The target is a DUF493 domain protein from Campylobacter avium.

Target sequence: MLNLNEIKQEPIINYPISWDYKLIVKKDVDVSVLVKKVLKQREFKLTQTNSSKNGKYVSYLATITVIDKDDRLRLFDEFKKLCDFVI

Starting antibody Fv, with heavy (HC) and light (LC) chains each numbered sequentially: VH: QVQLVQSGAEVKKPGASVKVSCKGSGYDISRYPLHWVRQAPGQRLEWIGEIFAKFDMIKYNQKFKGRVTLTVDISASTAYMELSSLRSEDTAVYYCARIFDIGDFYSDIWGQGTLVTVSS VL: DVVMTQSPLSLPVTPGEPASISCRSSQSLQYSNSTSNLNWYLQKPGQSPQLLIYGILNRASGVPDRFSGSGSGTDFTLKISRVEAEDVGVYYCMQNLQGLWTFGQGTKVEIK

Predicted complex (target, then binder):
């Protein structure tokens, strides 16, 4: 059996697939506008999931169907430019 | 390299509190959500909560809200789970975990577990 | 809360034979097939849980291809095409819909 804790092997992903991006932004950011800027005409779902104790940050789950690895990573990079955190 | 190391086993009496530590090495534990999960003998895994220290975000399983406190000492790269008003059904192995982040292609990282025994 | 129900709870197998584990959720997980919704974990005797499958069908790093996941909605399956001695342990399905985790009861796989 392989030691999974330290293996950075790329996971096998079968595309197209619905992908969840966890986005954290400041509370005054209109996340819908932000997501539409990245996705343009693409369909997505957006759900608020949490907020920070002091109310400064809010987290959202943005669900998009990604078509391949390049698409998934490009969207990740685009969100990373606009959000305080992206998973 | 990257690992989560937990404090040793504890034996407590009912009504006491326990504080389990979880030290991250090889990465900054405050930058990713950290989860706490327990497993009573012969029982299923049970989620306790999540702490994301960078953004001061904490989420508790409602079952434990009021009895559990999650904290992180960022400078020590150490997370803590404190459970108060202990009772015999709190006897379990307690785990901390950083879950898989598919954007970075990492696996889950779990601590080794901390046995907490609550007995008269 | 989303309740996860596994079947069977005990699964004795002969090495080299296939194994199949069912997991059912009390509400639909159709919302997403990504890493956060339906996952499978293996806990080997005396060890911490380890991730096997995330997002219903995707193998985690280093997991052999004899493991596969499938399903949708409320019904999910983990399959082992040929069980090996190292596969013994307790298998859990776990859902993470809306950031709250719940696990199934576990399925103990053992060599007979």
């Amino acid at each position: 059996m392989l030691n999974l804790n330290e293996i950075k092997q790329e996971p096998i992903i079968n595309y197209p697939i619905s992908w969840d991006y966890k986005l954290i932004v400041k509370k005054d950011v209109d996340v819908s506008v932000l997501v539409k800027k990245v996705l343009k005409q693409r369909e997505f779902k957006l759900t608020q999931t949490n907020s920070s104790k002091n109310g400064k940050y809010v987290s959202y789950l943005a669900t998009i169907t990604v078509i391949d690895k390049d698409d998934r990573l490009r969207l990740f990079d685009e969100f990373k430019k606009l959000c305080d955190f992206v998973i | 390299q990257v690992q989560l190391v937990q404090s040793g086993a504890e034996v407590k009496k009912p009504g006491a509190s326990v504080k389990v530590s979880c030290k991250g090495s090889g990465y900054d534990i405050s930058r990713y959500p950290l989860h706490w999960v327990r497993q009573a003998p012969g029982q299923r895994l049970e989620w306790i909560g999540e702490i994301f220290a960078k953004f001061d975000m904490i989420k508790y399983n409602q079952k434990f809200k009021g009895r559990v406190t999650l904290t992180v000492d960022i400078s020590a790269s150490t997370a803590y789970m404190e459970l108060s008003s202990l009772r015999s059904e709190d006897t379990a192995v307690y785990y901390c975990a950083r879950i898989f982040d598919i954007g970075d292609f990492y696996s889950d990282i779990w601590g080794q577990g901390t046995l907490v025994t609550v007995s008269s | 809360d989303v309740v996860m129900t596994q079947s069977p709870l005990s699964l004795p197998v002969t090495p080299g034979e296939p194994a199949s584990i069912s997991c059912r959720s009390s509400q639909s997980l159709q919302y997403s097939n990504s890493t956060s919704n339906l996952n499978w974990y293996l806990q080997k005797p005396g060890q911490s849980p380890q991730l096997l499958i995330y997002g219903i069908l995707n193998r985690a790093s280093g997991v052999p291809d004899r493991f596969s996941g499938s399903g949708s909605g409320t019904d999910f399956t983990l399959k082992i095409s040929r069980v090996e001695a190292e596969d013994v342990g307790v298998y859990y399905c776990m859902q993470n819909l809306q950031g709250l985790w719940t696990f199934g009861q576990g399925t103990k796989v053992e060599i007979k």

All structures here, and the effects of every sequence change, are computed predictions rather than measurements.

## Variant 1: HC 32 and 55

Between the starting design, our first template, and the HC Y32→E/F55→I variant, the template is by far the better predicted binder. HC F55 lies against target I24, Y57, D84 and F85, while HC Y32 only grazes F85. The variant has no reliable pose. Losing the ring at HC 55 plausibly hurts, but the two changes can't be separated.

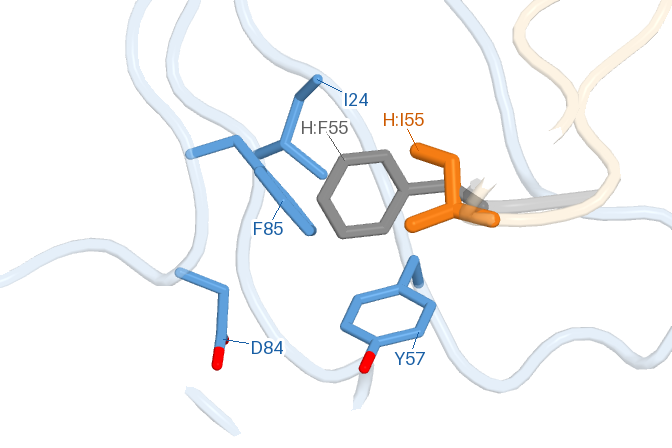
HC F55→I near target I24, Y57, D84 and F85, with the old side chain gray, the new one orange and target residues blue. The close-ups each come from a single predicted structure, whose polar contacts are dashed; the discussion ignores those that don't recur across predictions.

## Variant 2: HC 54

The HC K54→R form is predicted to grip the target about as tightly as the template. The lysine has no steady contact, whereas arginine hydrogen-bonds to the backbone of target D84. Meanwhile, LC T35 loses target W19. The template stays.

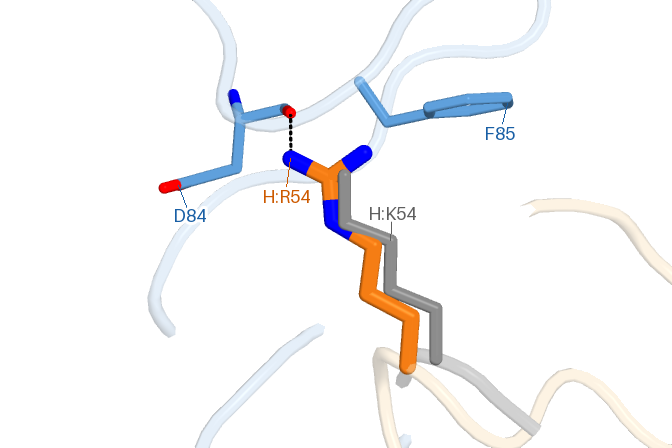
HC K54→R beside target D84 and F85.

## Variant 3: HC 52 and LC 61

With HC F52→V/LC S61→N included, the binder is expected to underperform the template. HC F52 rests on target I24 and F85, and LC S61 just brushes target L4, I7 and Q9. The variant can't be placed with confidence. Valine may be too small for the hydrophobic patch, though either change could be responsible.

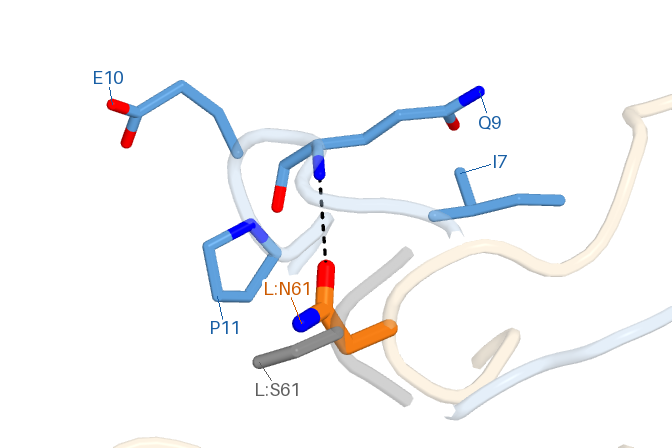
LC S61→N near target I7, Q9, E10 and P11.

## Variant 4: HC 56 and 105

Of the template and the HC D56→H/F105→D variant, the better modelled binder is the template. HC D56 sits against target K53, their backbones hydrogen-bonded, while HC F105 skims target K8, Q9 and P11. No dependable pose emerges to show which change matters.

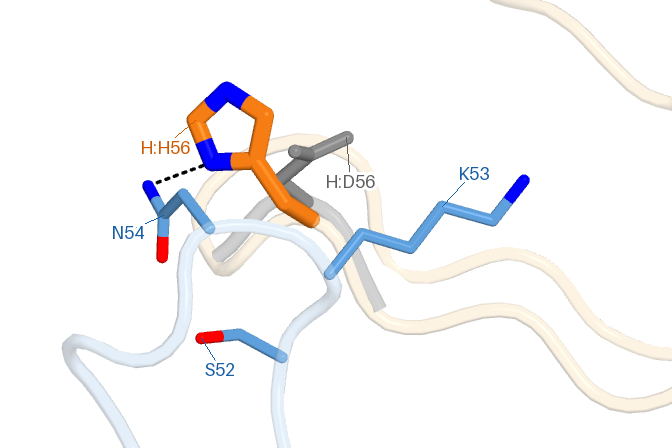
HC D56→H beside target S52, K53 and N54.

## Variant 5: LC 54

The LC Y54→M form holds the target about as tightly in the prediction. This framework tyrosine leans on target P11, whereas methionine finds no steady partner. LC T35 also loses target W19, but HC K59 gains a hydrogen bond to the backbone of target T49, perhaps compensating. The change isn't kept.

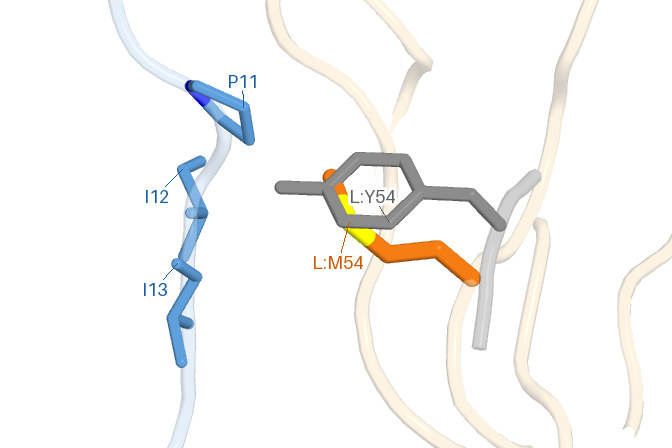
LC Y54→M near target P11, I12 and I13.

## Variant 6: HC 101 and 105

Carrying HC D101→I/F105→E, the binder is predicted to outbind the template, and it takes over that role. Both positions lie in CDR-H3. HC 101 only grazes target I87 before and after, and HC 105 trades faint contact with target K8, Q9 and P11 for faint contact with I7. The pose shifts and HC I102 settles against target I87, so the benefit may be indirect.

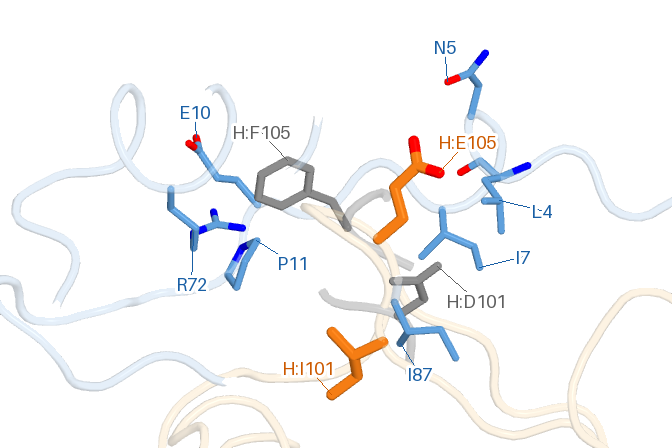
HC D101→I/F105→E with target residues including I7, P11, R72 and I87.

## Variant 7: HC 102

Between the HC I102→N variant and the new template, neither is the clearly better predicted binder. Isoleucine covers target F76, F85 and I87, while the polar asparagine keeps only I87. The contacts don't explain why this costs so little. HC I102 stays.

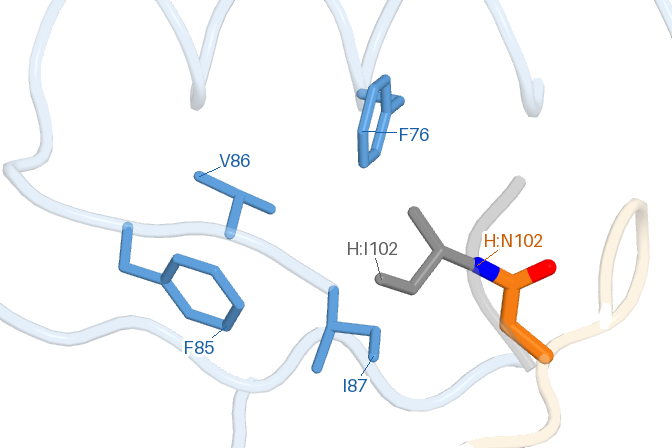
HC I102→N beside target F76, F85, V86 and I87.

## Variant 8: HC 100 and 105

The HC F100→I/E105→D form has about the same computed grip as the template. Neither residue at HC 100 makes steady contact. At HC 105, a light touch on target I7 gives way to a salt bridge with target K8. Charged pairs must shed water to meet, which may cancel the gain. Neither change carries forward.

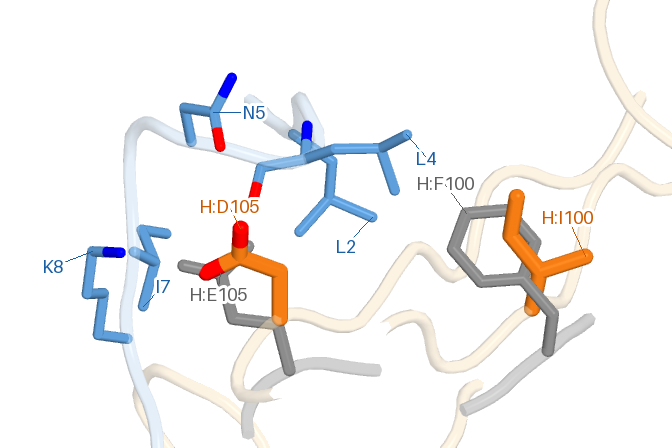
HC F100→I/E105→D near target L4, N5, I7 and K8.

## Variant 9: HC 106 and LC 57

With HC Y106→G/LC L57→D, the binder is expected to fall behind the template. HC Y106 presses on target I7, and LC L57 on target I12. In the shifted pose, glycine merely brushes target P11, and aspartate target I12 and N14. LC N58 also loses target I12, although HC D104 reaches target K69. Stripping cover from two hydrophobic residues is a likely cost.

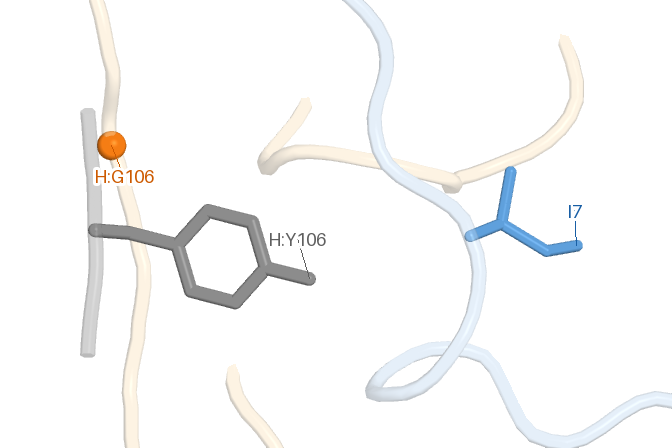
HC Y106→G beside target I7.

## Variant 10: HC 105

Of the template and the HC E105→F variant, the better predicted binder is the variant, which becomes the template. Where glutamate hardly reaches target I7, the restored ring lies against E6 and I7, and HC M57 adds contact with target N50. A broad nonpolar face seems to suit this loop. The design now differs from the start only by HC D101→I, so that change helps on its own.

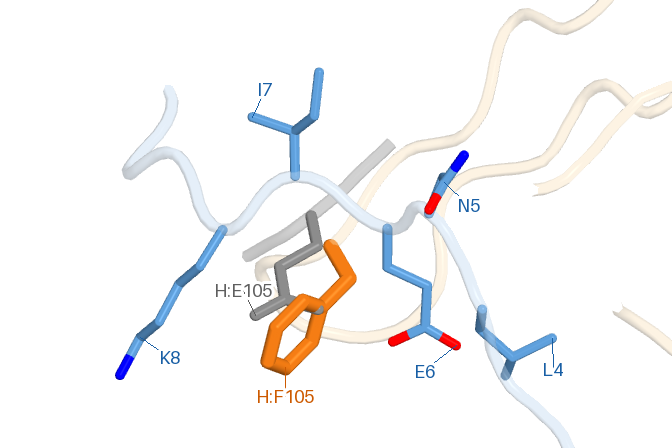
HC E105→F along target L4 through K8.

## Variant 11: HC 105 and 106

The HC F105→E/Y106→V form is predicted to grip less tightly. The pose moves, HC 105 swaps target E6 and I7 for K8, and HC M57 loses target N50. Valine keeps the tyrosine's contact with target Q9. Undoing the previous change could account for the drop, leaving valine's role uncertain.

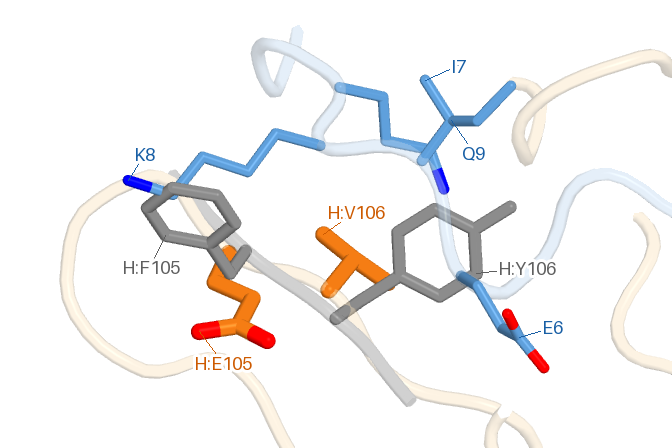
HC F105→E/Y106→V along target E6 through Q9.

## Variant 12: HC 101 and LC 35

As long as HC I101→Y/LC T35→L is included, the binder is expected to outbind the template, and both changes carry forward. HC 101 still only grazes target I87. In CDR-L1, leucine keeps threonine's contact with target W19 and adds P11, as suits a longer, greasier side chain. Elsewhere, HC D56 gains target N54 and HC M57 loses target N50. Neither change is tested alone.

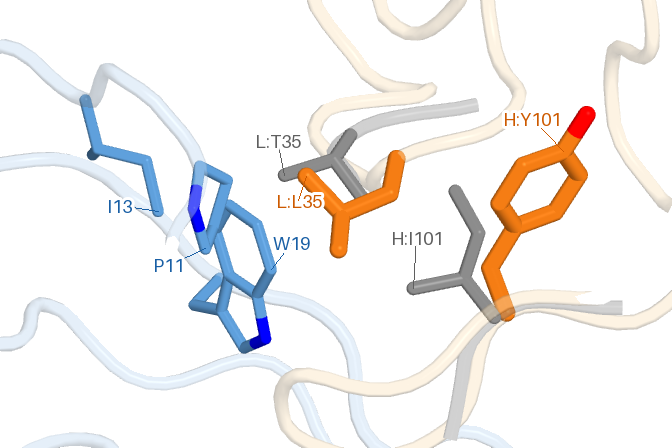
HC I101→Y/LC T35→L with target P11, I13 and W19.

## Variant 13: HC 100 and 105

Between the HC F100→G/F105→Y variant and the template, the prediction favors the template. Both phenylalanines now touch target E6, and HC F105 also meets target K8. Glycine has no steady contact, and tyrosine keeps only K8. As the pose shifts, LC N33 gains target D20, but HC V2 loses target L4, HC Y32 loses target F85, and HC D56 loses a hydrogen bond to target K53. Glycine may loosen CDR-H3, though the added hydroxyl could also matter.

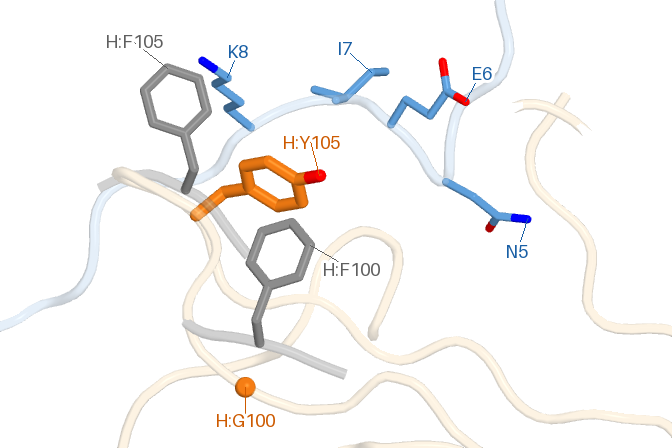
HC F100→G/F105→Y along target N5 through K8.

## Variant 14: LC 33 and 58

The LC N33→I/N58→I form has a weaker modelled grip. LC N33 touches target I17 and hydrogen-bonds to the backbone of S18, while LC N58 touches target P11 and I12 and bonds to the latter's backbone. Isoleucine side chains can't make those bonds, a likely reason for the drop. LC I33 just skims target I17 and S18, and LC I58 moves to target I13. In the altered pose, CDR-H3 gains polar links to target K69 and R72, while HC D56 and F100 lose contacts.

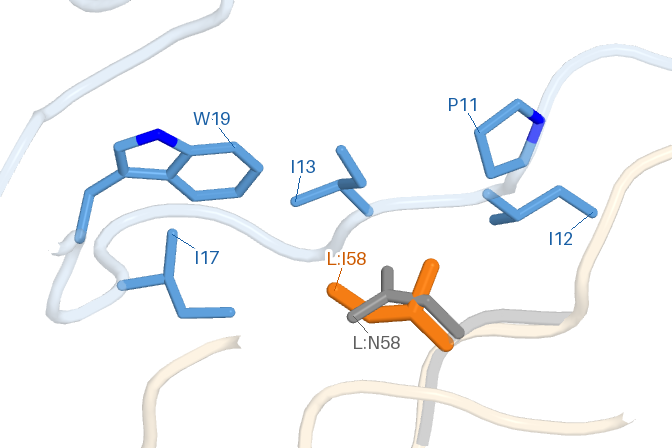
LC N58→I near target P11, I12 and I13, with the old binder laid onto the new pose.

## Variant 15: HC 32 and LC 31

With HC Y32→L/LC Y31→V, the binder is predicted to outbind the template, and it replaces it. HC 32 switches from target F85 to L4, a natural hydrophobic partner for leucine. LC 31 gives up a faint touch on target D20, while its neighbors LC S32 and N33 gain hydrogen bonds to that residue. Either change could supply the benefit.

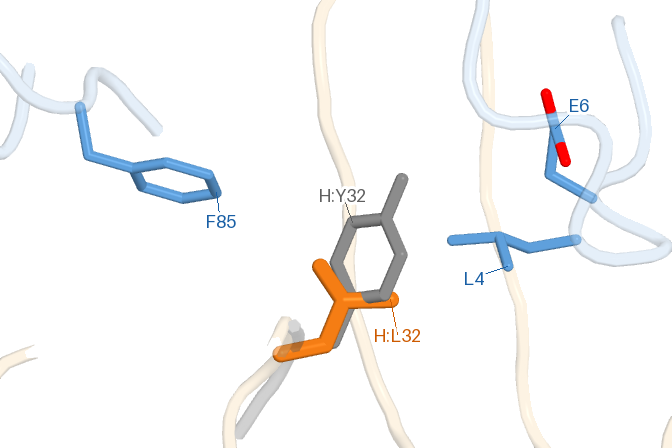
HC Y32→L near target L4, E6 and F85.

## What this target wants

Variant 15 is the best design overall, with a confidently modelled interface and far better predicted binding than the start. Its net changes are HC Y32→L/D101→Y and LC Y31→V/T35→L.

Final design: VH: QVQLVQSGAEVKKPGASVKVSCKGSGYDISRLPLHWVRQAPGQRLEWIGEIFAKFDMIKYNQKFKGRVTLTVDISASTAYMELSSLRSEDTAVYYCARIFYIGDFYSDIWGQGTLVTVSS VL: DVVMTQSPLSLPVTPGEPASISCRSSQSLQVSNSLSNLNWYLQKPGQSPQLLIYGILNRASGVPDRFSGSGSGTDFTLKISRVEAEDVGVYYCMQNLQGLWTFGQGTKVEIK

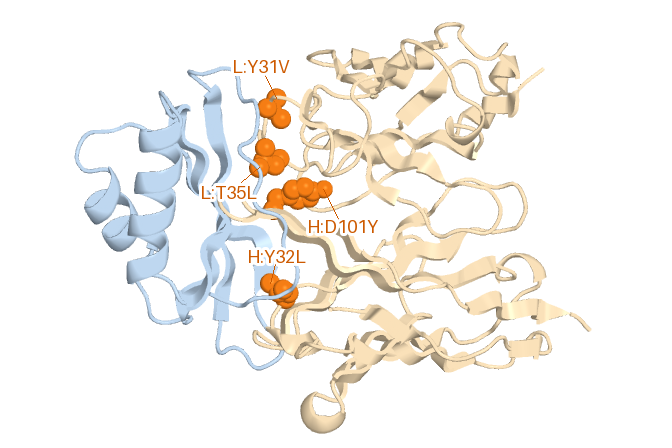
The final complex, with the target pale blue, the binder pale orange and side chains that differ from the start as orange spheres.

The predictions favor large hydrophobic side chains against the target's strands. HC F52 and F55 cover target I24 and F85, while HC M57 spans target I24, N50 to S52 and Y57 to S59. Beside them, HC D56 hydrogen-bonds to the backbone of target K53 and N54.

Along the target's N-terminal stretch, they favor more nonpolar cover: HC L32 on target L4, the rings of HC F100, F105 and Y106 along target E6 to Q9, LC L57 on target I12, and LC L35 on target P11, I13 and W19. Polar groups complete the fit, with LC N33 and N58 bonding to target backbone, LC S32 to target D20, and HC D104 forming a salt bridge with target R72. At HC 101, designs with isoleucine or tyrosine fare better than the start with aspartate, despite little direct contact.

The predictions disfavor shrinking HC F52 or F55, glycine at HC 100 or 106, a negative charge at HC 105 or LC 57, and hydrophobic replacements for LC N33 and N58. Of these, only glutamate at HC 105 is isolated by a single change; the rest come from pairs and are less certain.